Researcher: The target is protein GrpE from Lentzea, with this sequence: MDEDTPEHELGKELAELRDLFQRRLLNDRLQKQMYDELCRQLDQAGEDRVRQILDPVLRQVILVLDRIGAAPRCDDVDSISNELEELLVRQGVNRMACVGAPFTPNLHQAVRVAEVNSAEHDGVVLREVRGGYLHGDRVLRAAEVEVGKFTPAEGGEPCAASS

The starting minibinder is: GFLRRILEELKRARPKSPEQRQITAALIYQFEFYIEEFGDDAFDEEFAENEPYDETAPEGLAAFVREAIRFLRRLQ

The two are predicted to dock like this:
Amino acid sequence: MDEDTPEHELGKELAELRDLFQRRLLNDRLQKQMYDELCRQLDQAGEDRVRQILDPVLRQVILVLDRIGAAPRCDDVDSISNELEELLVRQGVNRMACVGAPFTPNLHQAVRVAEVNSAEHDGVVLREVRGGYLHGDRVLRAAEVEVGKFTPAEGGEPCAASS
Amino acid sequence: GFLRRILEELKRARPKSPEQRQITAALIYQFEFYIEEFGDDAFDEEFAENEPYDETAPEGLAAFVREAIRFLRRLQ
């Protein structure tokens, strides 16, 4: 594949834009040109297909947010995190509200199963381990969650409880 | 179907460590809910092995299925 051709993947160029945000590199004009060109292509296509071109870049922003969330908390880190989340929201990317929701297998990835004391928490997301994101109605990244399982076999402590 | 066969293998698995038991439980949980929501034949074995990507499909599901199969082989 020729990196200098027009066929060069737009996703690769958009990943470079993410890196420049991280370093505060002063190629603002080039980054703006790439963004404006993508917006023109979105207008030209006018379709869900064009959002697929942007999603790789948006995924890279989410990975930056993950790294920020792992860093020590301070006002500057929080401010940068908020700015990146606002950028995502302006592009139609919203973080999933997972805790307390019913487990939904295309939105959530179970990474831990916890026993719960109540049937009302069976099949419910108990904790978010890693944030999930939607781009419009499409899953950009599934949330990694801890889920609840209620096992009612303990009624009255018989060892041979029915299953 | 293909997903139900994986689910049955996960249920018959004999994890030996607490970590393996937790991973097995999480995989079973995921497959049970997925099959209930989307059906057993929503996923094709060839799709899992050969599909380069599909931005509109659960790309995580295909990778998740491959991870589950790899995990099962490790339990052998």

Modeller: All structures and effects on binding described here come from prediction, not from laboratory measurement.

Researcher: The first step is A26V+Y29M+E37V. What do those residues touch, and what happens?

Modeller: All sit on the binder's second helix. Ala26 rests against the target's Ala110 and Val111, and Glu37 grazes its Pro105. Tyr29 contacts target Phe103, Val113, Val147 and Gly148, and hydrogen-bonds to the backbone of Gly123 and Gly148. The result is a large predicted loss, so the starting design stays. The variant has no reliable placement. Valine may crowd the alanine's spot, or methionine may replace the ring poorly.

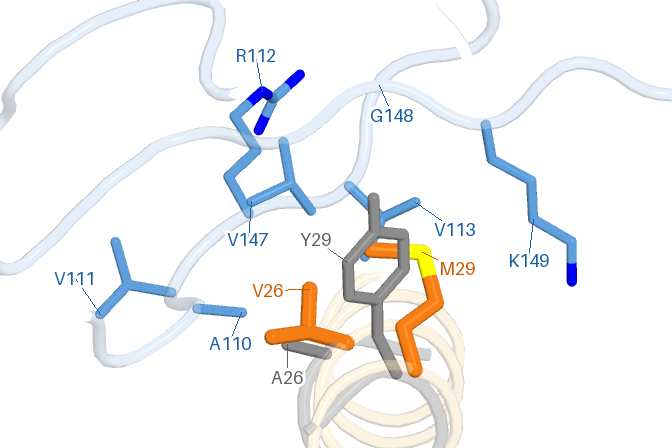
Y29M and A26V overlaid on the earlier pose near target Ala110, Val111 and Val147, with old side chains gray, new ones orange and target residues blue. Only one of the repeated predictions is pictured each time, with dashes for its possible hydrogen bonds; the description keeps to bonds found in a majority of the models.

Researcher: What about F33Q?

Modeller: Phe33, on the same helix, lies against target Phe103, Pro105 and Gly123. The swap comes out ahead in the prediction and becomes the current lead. Gln33 keeps the Phe103 and Pro105 contacts, while binder Tyr29 loses both backbone hydrogen bonds and its contact with Gly148. The contacts alone don't explain the gain.

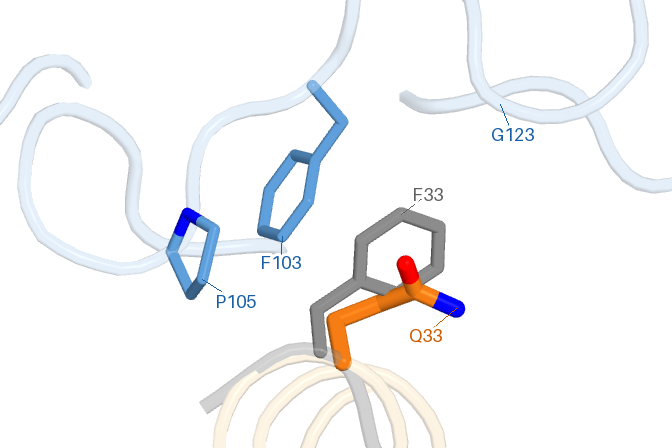
F33Q beside target Phe103, Pro105 and Gly123.

Researcher: How does A25E do?

Modeller: Ala25, also on the second helix, just brushes target Val113. The prediction is about level, and the current lead stays. Although the binder shifts, glutamate also only brushes Val113, suggesting a peripheral position.

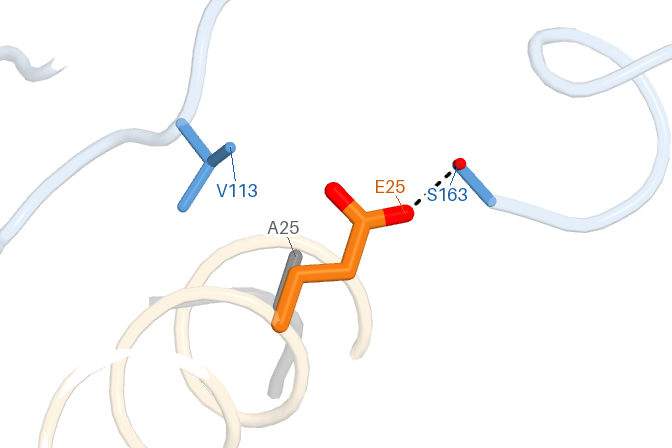
A25E with target Val113 and Ser163.

Researcher: And Q22E+L27K+E59N?

Modeller: On the second helix, Gln22 leans on target Arg112, and Leu27 has no stable partner on the target. Glu59, in a binder loop, grazes the target's Arg59. This is a predicted gain, and all three swaps carry forward. Glu22 adds a salt bridge to Arg112. Asn59 hydrogen-bonds to the backbone of target Leu140 and touches Arg141, while binder Tyr34 picks up target Asn106. Both the charge pairing and the loop's new bond plausibly help, but neither is isolated.

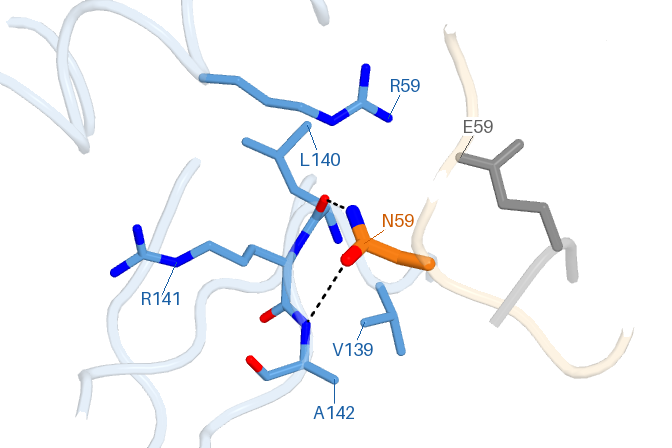
E59N near target Arg59, Leu140 and Arg141, with the old binder overlaid on the new pose.

Researcher: Next is E22D+A26V+F64M.

Modeller: Glu22 holds that salt bridge, Ala26 meets target Ala110 and Val111, and Phe64, on the binder's fourth helix, meets target Gln109. The variant falls far behind in the prediction and is dropped, with no dependable bound arrangement. A26V has now appeared in two large losses, hinting at little room against the target strand, though other swaps accompany it both times.

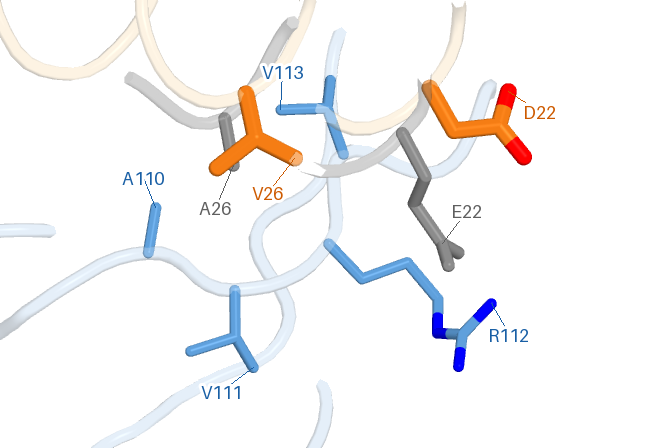
A26V and E22D with target Ala110, Val111 and Arg112.

Researcher: What does Y29L+P58D+N59S do?

Modeller: Tyr29 covers target Phe103, Val113 and Val147. In the binder loop, Pro58 touches target Arg59, and Asn59 engages target Leu140 and Arg141. It is a predicted loss, so the current lead holds. Leucine reaches the same three residues, but Asp58 loses steady contact and Ser59 only skims target Arg59, Val139 and Leu140. A loosened loop may be responsible, or leucine may cover the patch less fully.

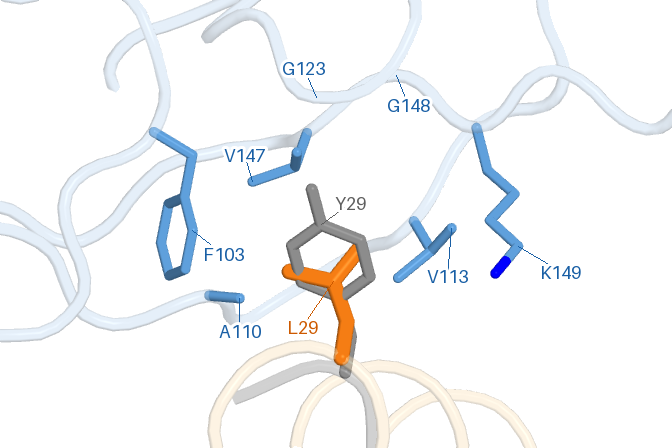
Y29L among target Phe103, Val113 and Val147.

Researcher: And E32D alone?

Modeller: Glu32, on the second helix, scarcely reaches target Lys149. The prediction hardly moves, and the swap isn't kept. The shorter aspartate has no lasting contact, so that touch probably contributes little.

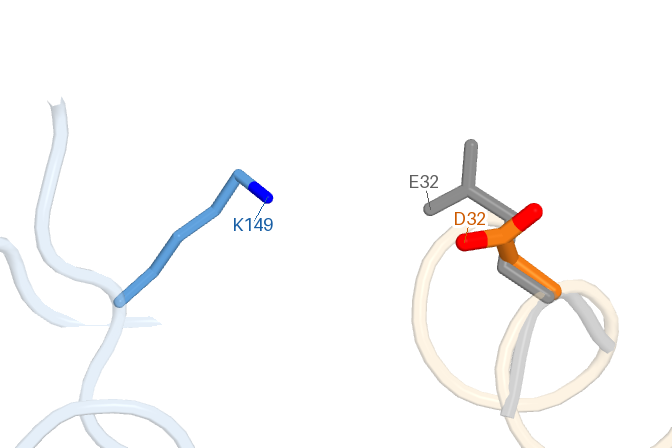
E32D near target Lys149.

Researcher: How about E22R+Q33W+N59E?

Modeller: Glu22 pairs with target Arg112, Gln33 sits against target Phe103 and Pro105, and Asn59 bonds to the backbone of target Leu140. A large predicted loss rules this set out, and its placement is uncertain. Arginine facing Arg112 could be repelled, tryptophan could be too bulky, and glutamate could forfeit the loop's bond.

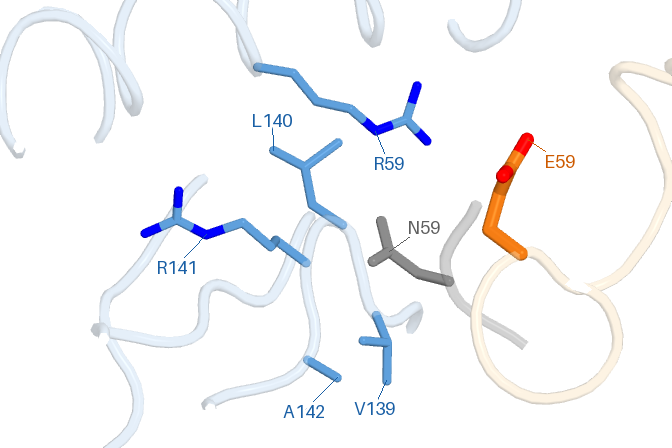
N59E overlaid on the earlier pose near target Arg59, Leu140 and Arg141.

Researcher: The next step is E32K+Y34R+E37K.

Modeller: Glu32 grazes target Lys149, Tyr34 contacts target Pro105 and Asn106, and Glu37 now rests on Pro105 too. This comes out far behind in the prediction and is discarded. No trustworthy complex emerges. Losing the aromatic ring against proline may hurt, as may the sharp rise in positive charge.

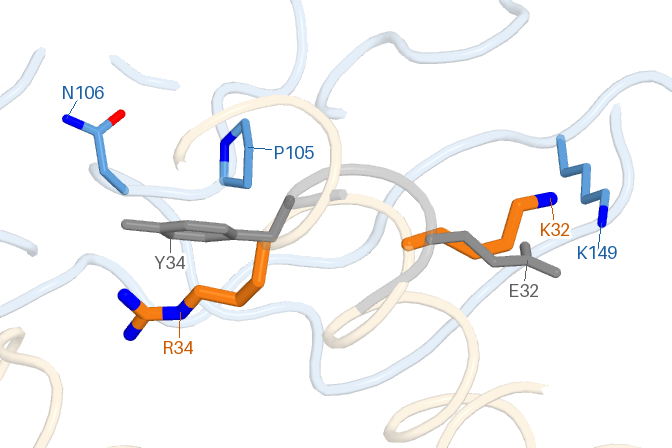
Y34R and E32K overlaid on the earlier pose with target Pro105, Asn106 and Lys149.

Researcher: What happens with E37W+A57L+N59Y?

Modeller: Glu37 touches target Pro105, the loop's Ala57 brushes target Arg59, and Asn59 engages target Leu140 and Arg141. The prediction is roughly a tie, leaving the current lead in place. Trp37 spans target Thr104 and Pro105, Leu57 finds no steady partner, and Tyr59 lies against Arg59 and hydrogen-bonds to it. Elsewhere, among other changes, binder Gln30 gains target Gln109 but loses its bond to Pro105. These trades may cancel.

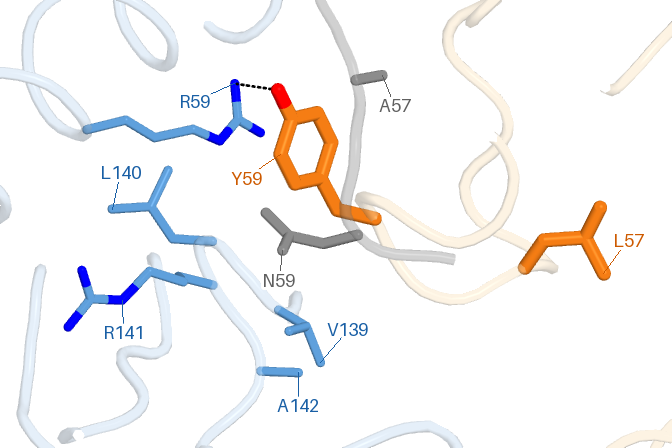
N59Y and A57L with target Arg59, Leu140 and Arg141.

Researcher: And F31L+F38L+F47D?

Modeller: Phe38, on the second helix, touches target Asn106. Neither Phe31 on that helix nor Phe47 on the third has a regular target contact. The step brings a predicted gain and becomes the current lead. None of the new side chains holds the target, but the interface adjusts. Binder Gln30 gains target Gln109, and Tyr34 exchanges its Asn106 contact for a hydrogen bond to the backbone of target Pro105. Asn59 leaves target Arg141, and Phe64 leaves Gln109. The benefit may be indirect, through how the helices settle, and no single swap can be credited.

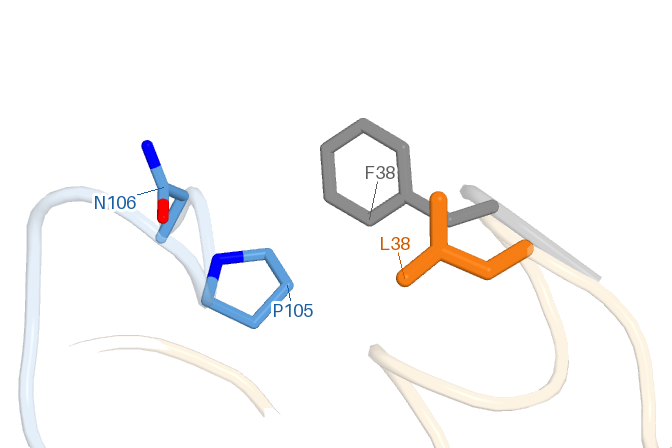
F38L beside target Pro105 and Asn106.

Researcher: What about K11R?

Modeller: Lys11, on the binder's first helix, has no consistent contact with the target. There is essentially no predicted change, so lysine stays. Arginine keeps the charge and likewise finds no partner, although binder Asn59 loses a backbone hydrogen bond that the current lead makes to target Val139.

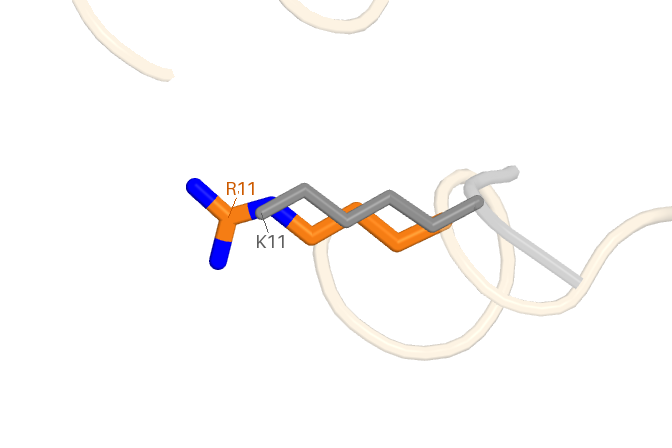
K11R, with no target residue near enough to draw.

Researcher: Then Y29K+A57K+P58K?

Modeller: Tyr29 covers the target's Phe103, Val113 and Val147, while Pro58 and, faintly, Ala57 touch target Arg59. The predicted loss is large, and the swaps are dropped. The binder can't be placed with confidence. One lysine would face a hydrophobic patch and two would approach an arginine, and either mismatch could matter.

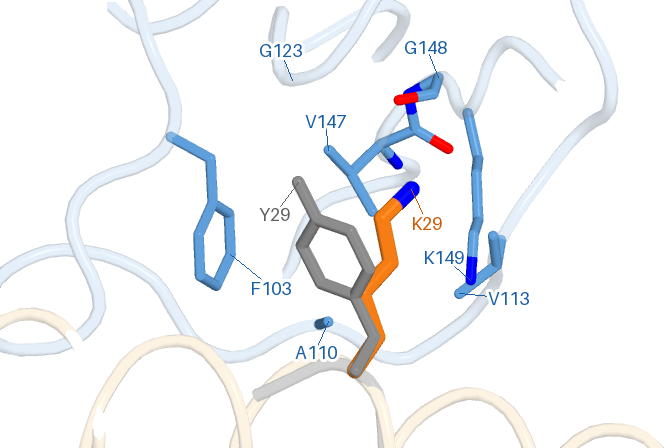
Y29K overlaid on the earlier pose among target Phe103, Val113 and Val147.

Researcher: What does Y29K do by itself?

Modeller: It replaces the same ring on those three target residues, leaving the loop sequence alone. It lands far behind in the prediction, so tyrosine stays. Again there is no credible placement, showing that this swap suffices. The likely cost is burying a charge where an aromatic ring covered nonpolar side chains.

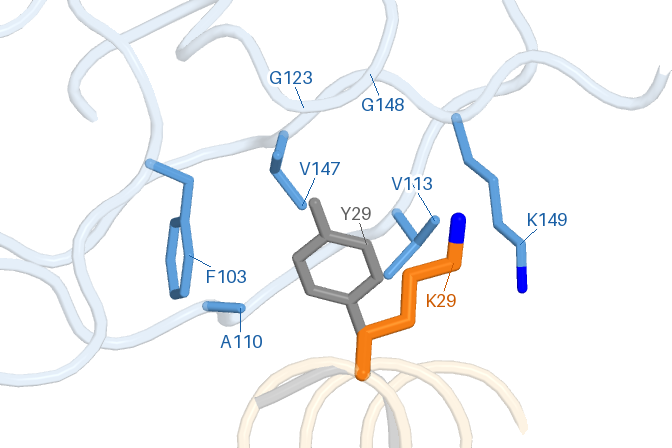
Y29K alone, overlaid on the earlier pose near target Phe103, Val113 and Val147.

Researcher: How does E22M+A25L+E37W fare?

Modeller: Glu22 forms the salt bridge with target Arg112, Ala25 skims target Val113, and Glu37 touches target Pro105. It comes out about even in the prediction and isn't adopted. Met22 lies along Arg112 and Val113, Leu25 still only skims Val113, and Trp37 meets Pro105 and Asn106. The salt bridge seems replaceable, perhaps because added packing compensates.

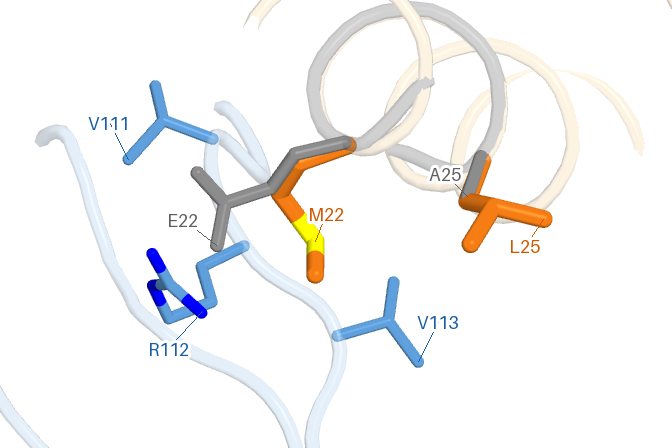
E22M and A25L with target Val111, Arg112 and Val113.

Researcher: And A25E on the current lead?

Modeller: Ala25 still has only a glancing contact with target Val113. The predicted outcome is much the same, and alanine remains. Glutamate makes that same faint contact, consistent with a tolerant edge position.

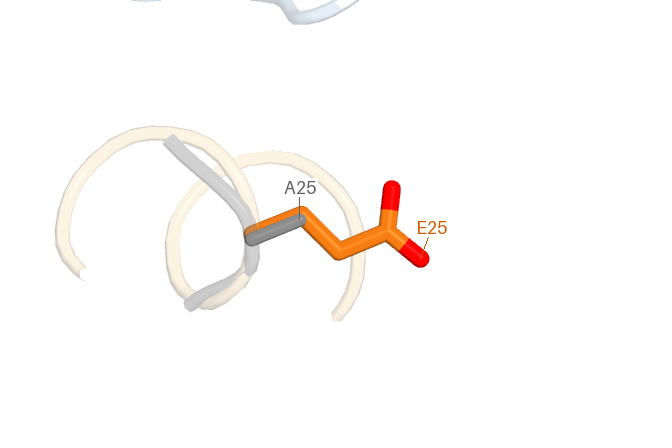
A25E, with no target residue within drawing range.

Researcher: Next is Y29G+Q30I+Y34W.

Modeller: Tyr29 covers the hydrophobic patch. Its neighbour Gln30 touches target Phe103 and Gln109 and hydrogen-bonds to the backbone of Pro105, His108 and Ala110. Tyr34 both touches and bonds to target Pro105. This gives a large predicted loss and is set aside, with no convincing bound structure. Glycine removes the ring and can weaken a helix, isoleucine's side chain can't hydrogen-bond, and tryptophan lacks tyrosine's hydroxyl. Any of these could contribute.

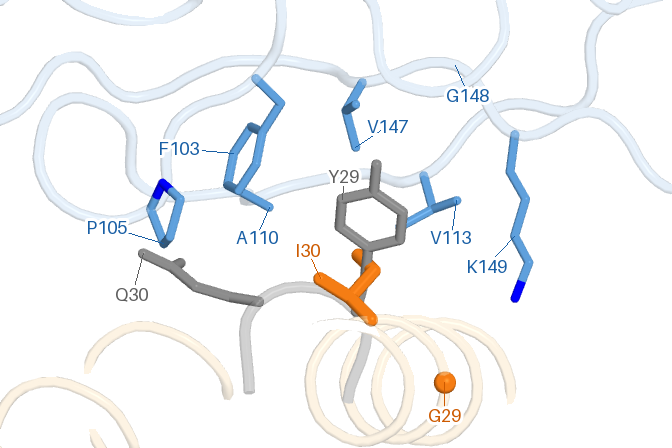
Q30I and Y29G overlaid on the earlier pose near target Phe103, Pro105, Ala110 and Val147.

Researcher: What about A25I+Y29D+P58E?

Modeller: Ala25 brushes target Val113, Tyr29 sits on target Phe103, Val113 and Val147, and Pro58 meets target Arg59. The prediction puts the variant far behind, and the current lead stands. Its placement is too uncertain to read contacts from. By analogy with Y29K, charge on the hydrophobic patch is the main suspect, though aspartate isn't tried alone.

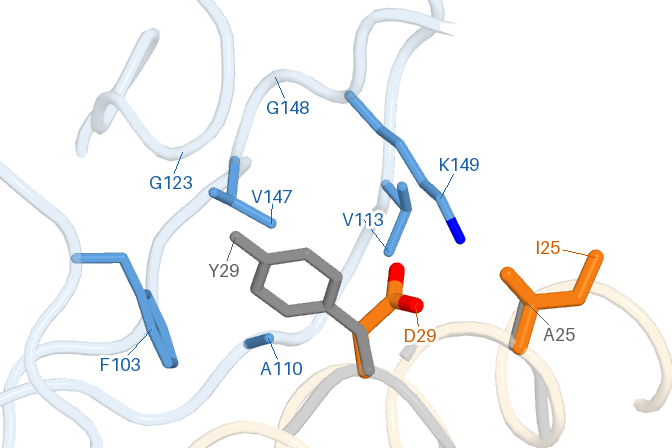
Y29D and A25I overlaid on the earlier pose with target Phe103, Val113 and Val147.

Researcher: And F2Y?

Modeller: Phe2, on the binder's first helix, makes no sustained target contact. The prediction is effectively unchanged, and the swap isn't kept. Tyrosine makes none either. Binder Asn59 loses a hydrogen bond to the backbone of target Ala142, apparently at little cost.

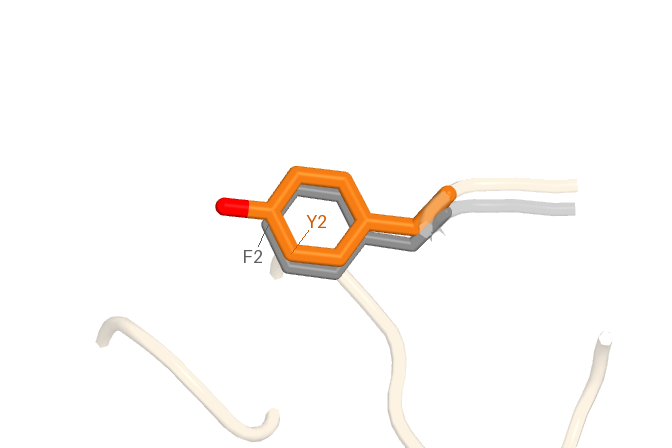
F2Y, with no target residue close enough to show.

Researcher: Which design is best overall?

Modeller: The one carrying Q22E+L27K+F31L+F33Q+F38L+F47D+E59N. It comes out far ahead of the start in the prediction, with a confidently modelled interface. Its sequence is: GFLRRILEELKRARPKSPEQREITAAKIYQLEQYIEELGDDAFDEEDAENEPYDETAPNGLAAFVREAIRFLRRLQ

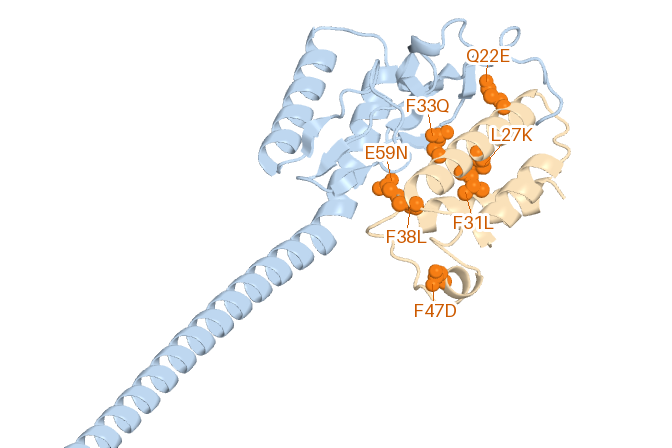
The whole final complex, with the target pale blue, the binder pale orange and side chains that differ from the start as orange spheres.

Researcher: So what does this target want from a binder?

Modeller: The predictions favor a helix that combines nonpolar packing with hydrogen bonds to the target's backbone. Binder position 29 wants a large, uncharged side chain over target Phe103, Val113 and Val147, with tyrosine doing best here. Gln30 supplies an amide for the backbone of target Pro105, His108 and Ala110, and a small Ala26 fits against Ala110 and Val111, though neither is varied alone. Around target Pro105, glutamine is favored over phenylalanine at binder position 33, supported by Tyr34 and Glu37.

At binder position 22, glutamate pairs with target Arg112, although methionine is tolerated in one combination. In the binder loop, Pro58 meets target Arg59 and Asn59 bonds to the backbone of target Val139, Leu140 and Ala142, with Tyr59 a possible alternative. Binder positions 2, 11 and 25 accept the single swaps tried, and position 32 accepts aspartate.

The clearest thing to avoid is charge at position 29. With less certainty, since the swaps come in groups, the predictions also disfavor valine at 26, removing the amide at 30, and adding positive charge at 22, across 32, 34 and 37, or in the loop.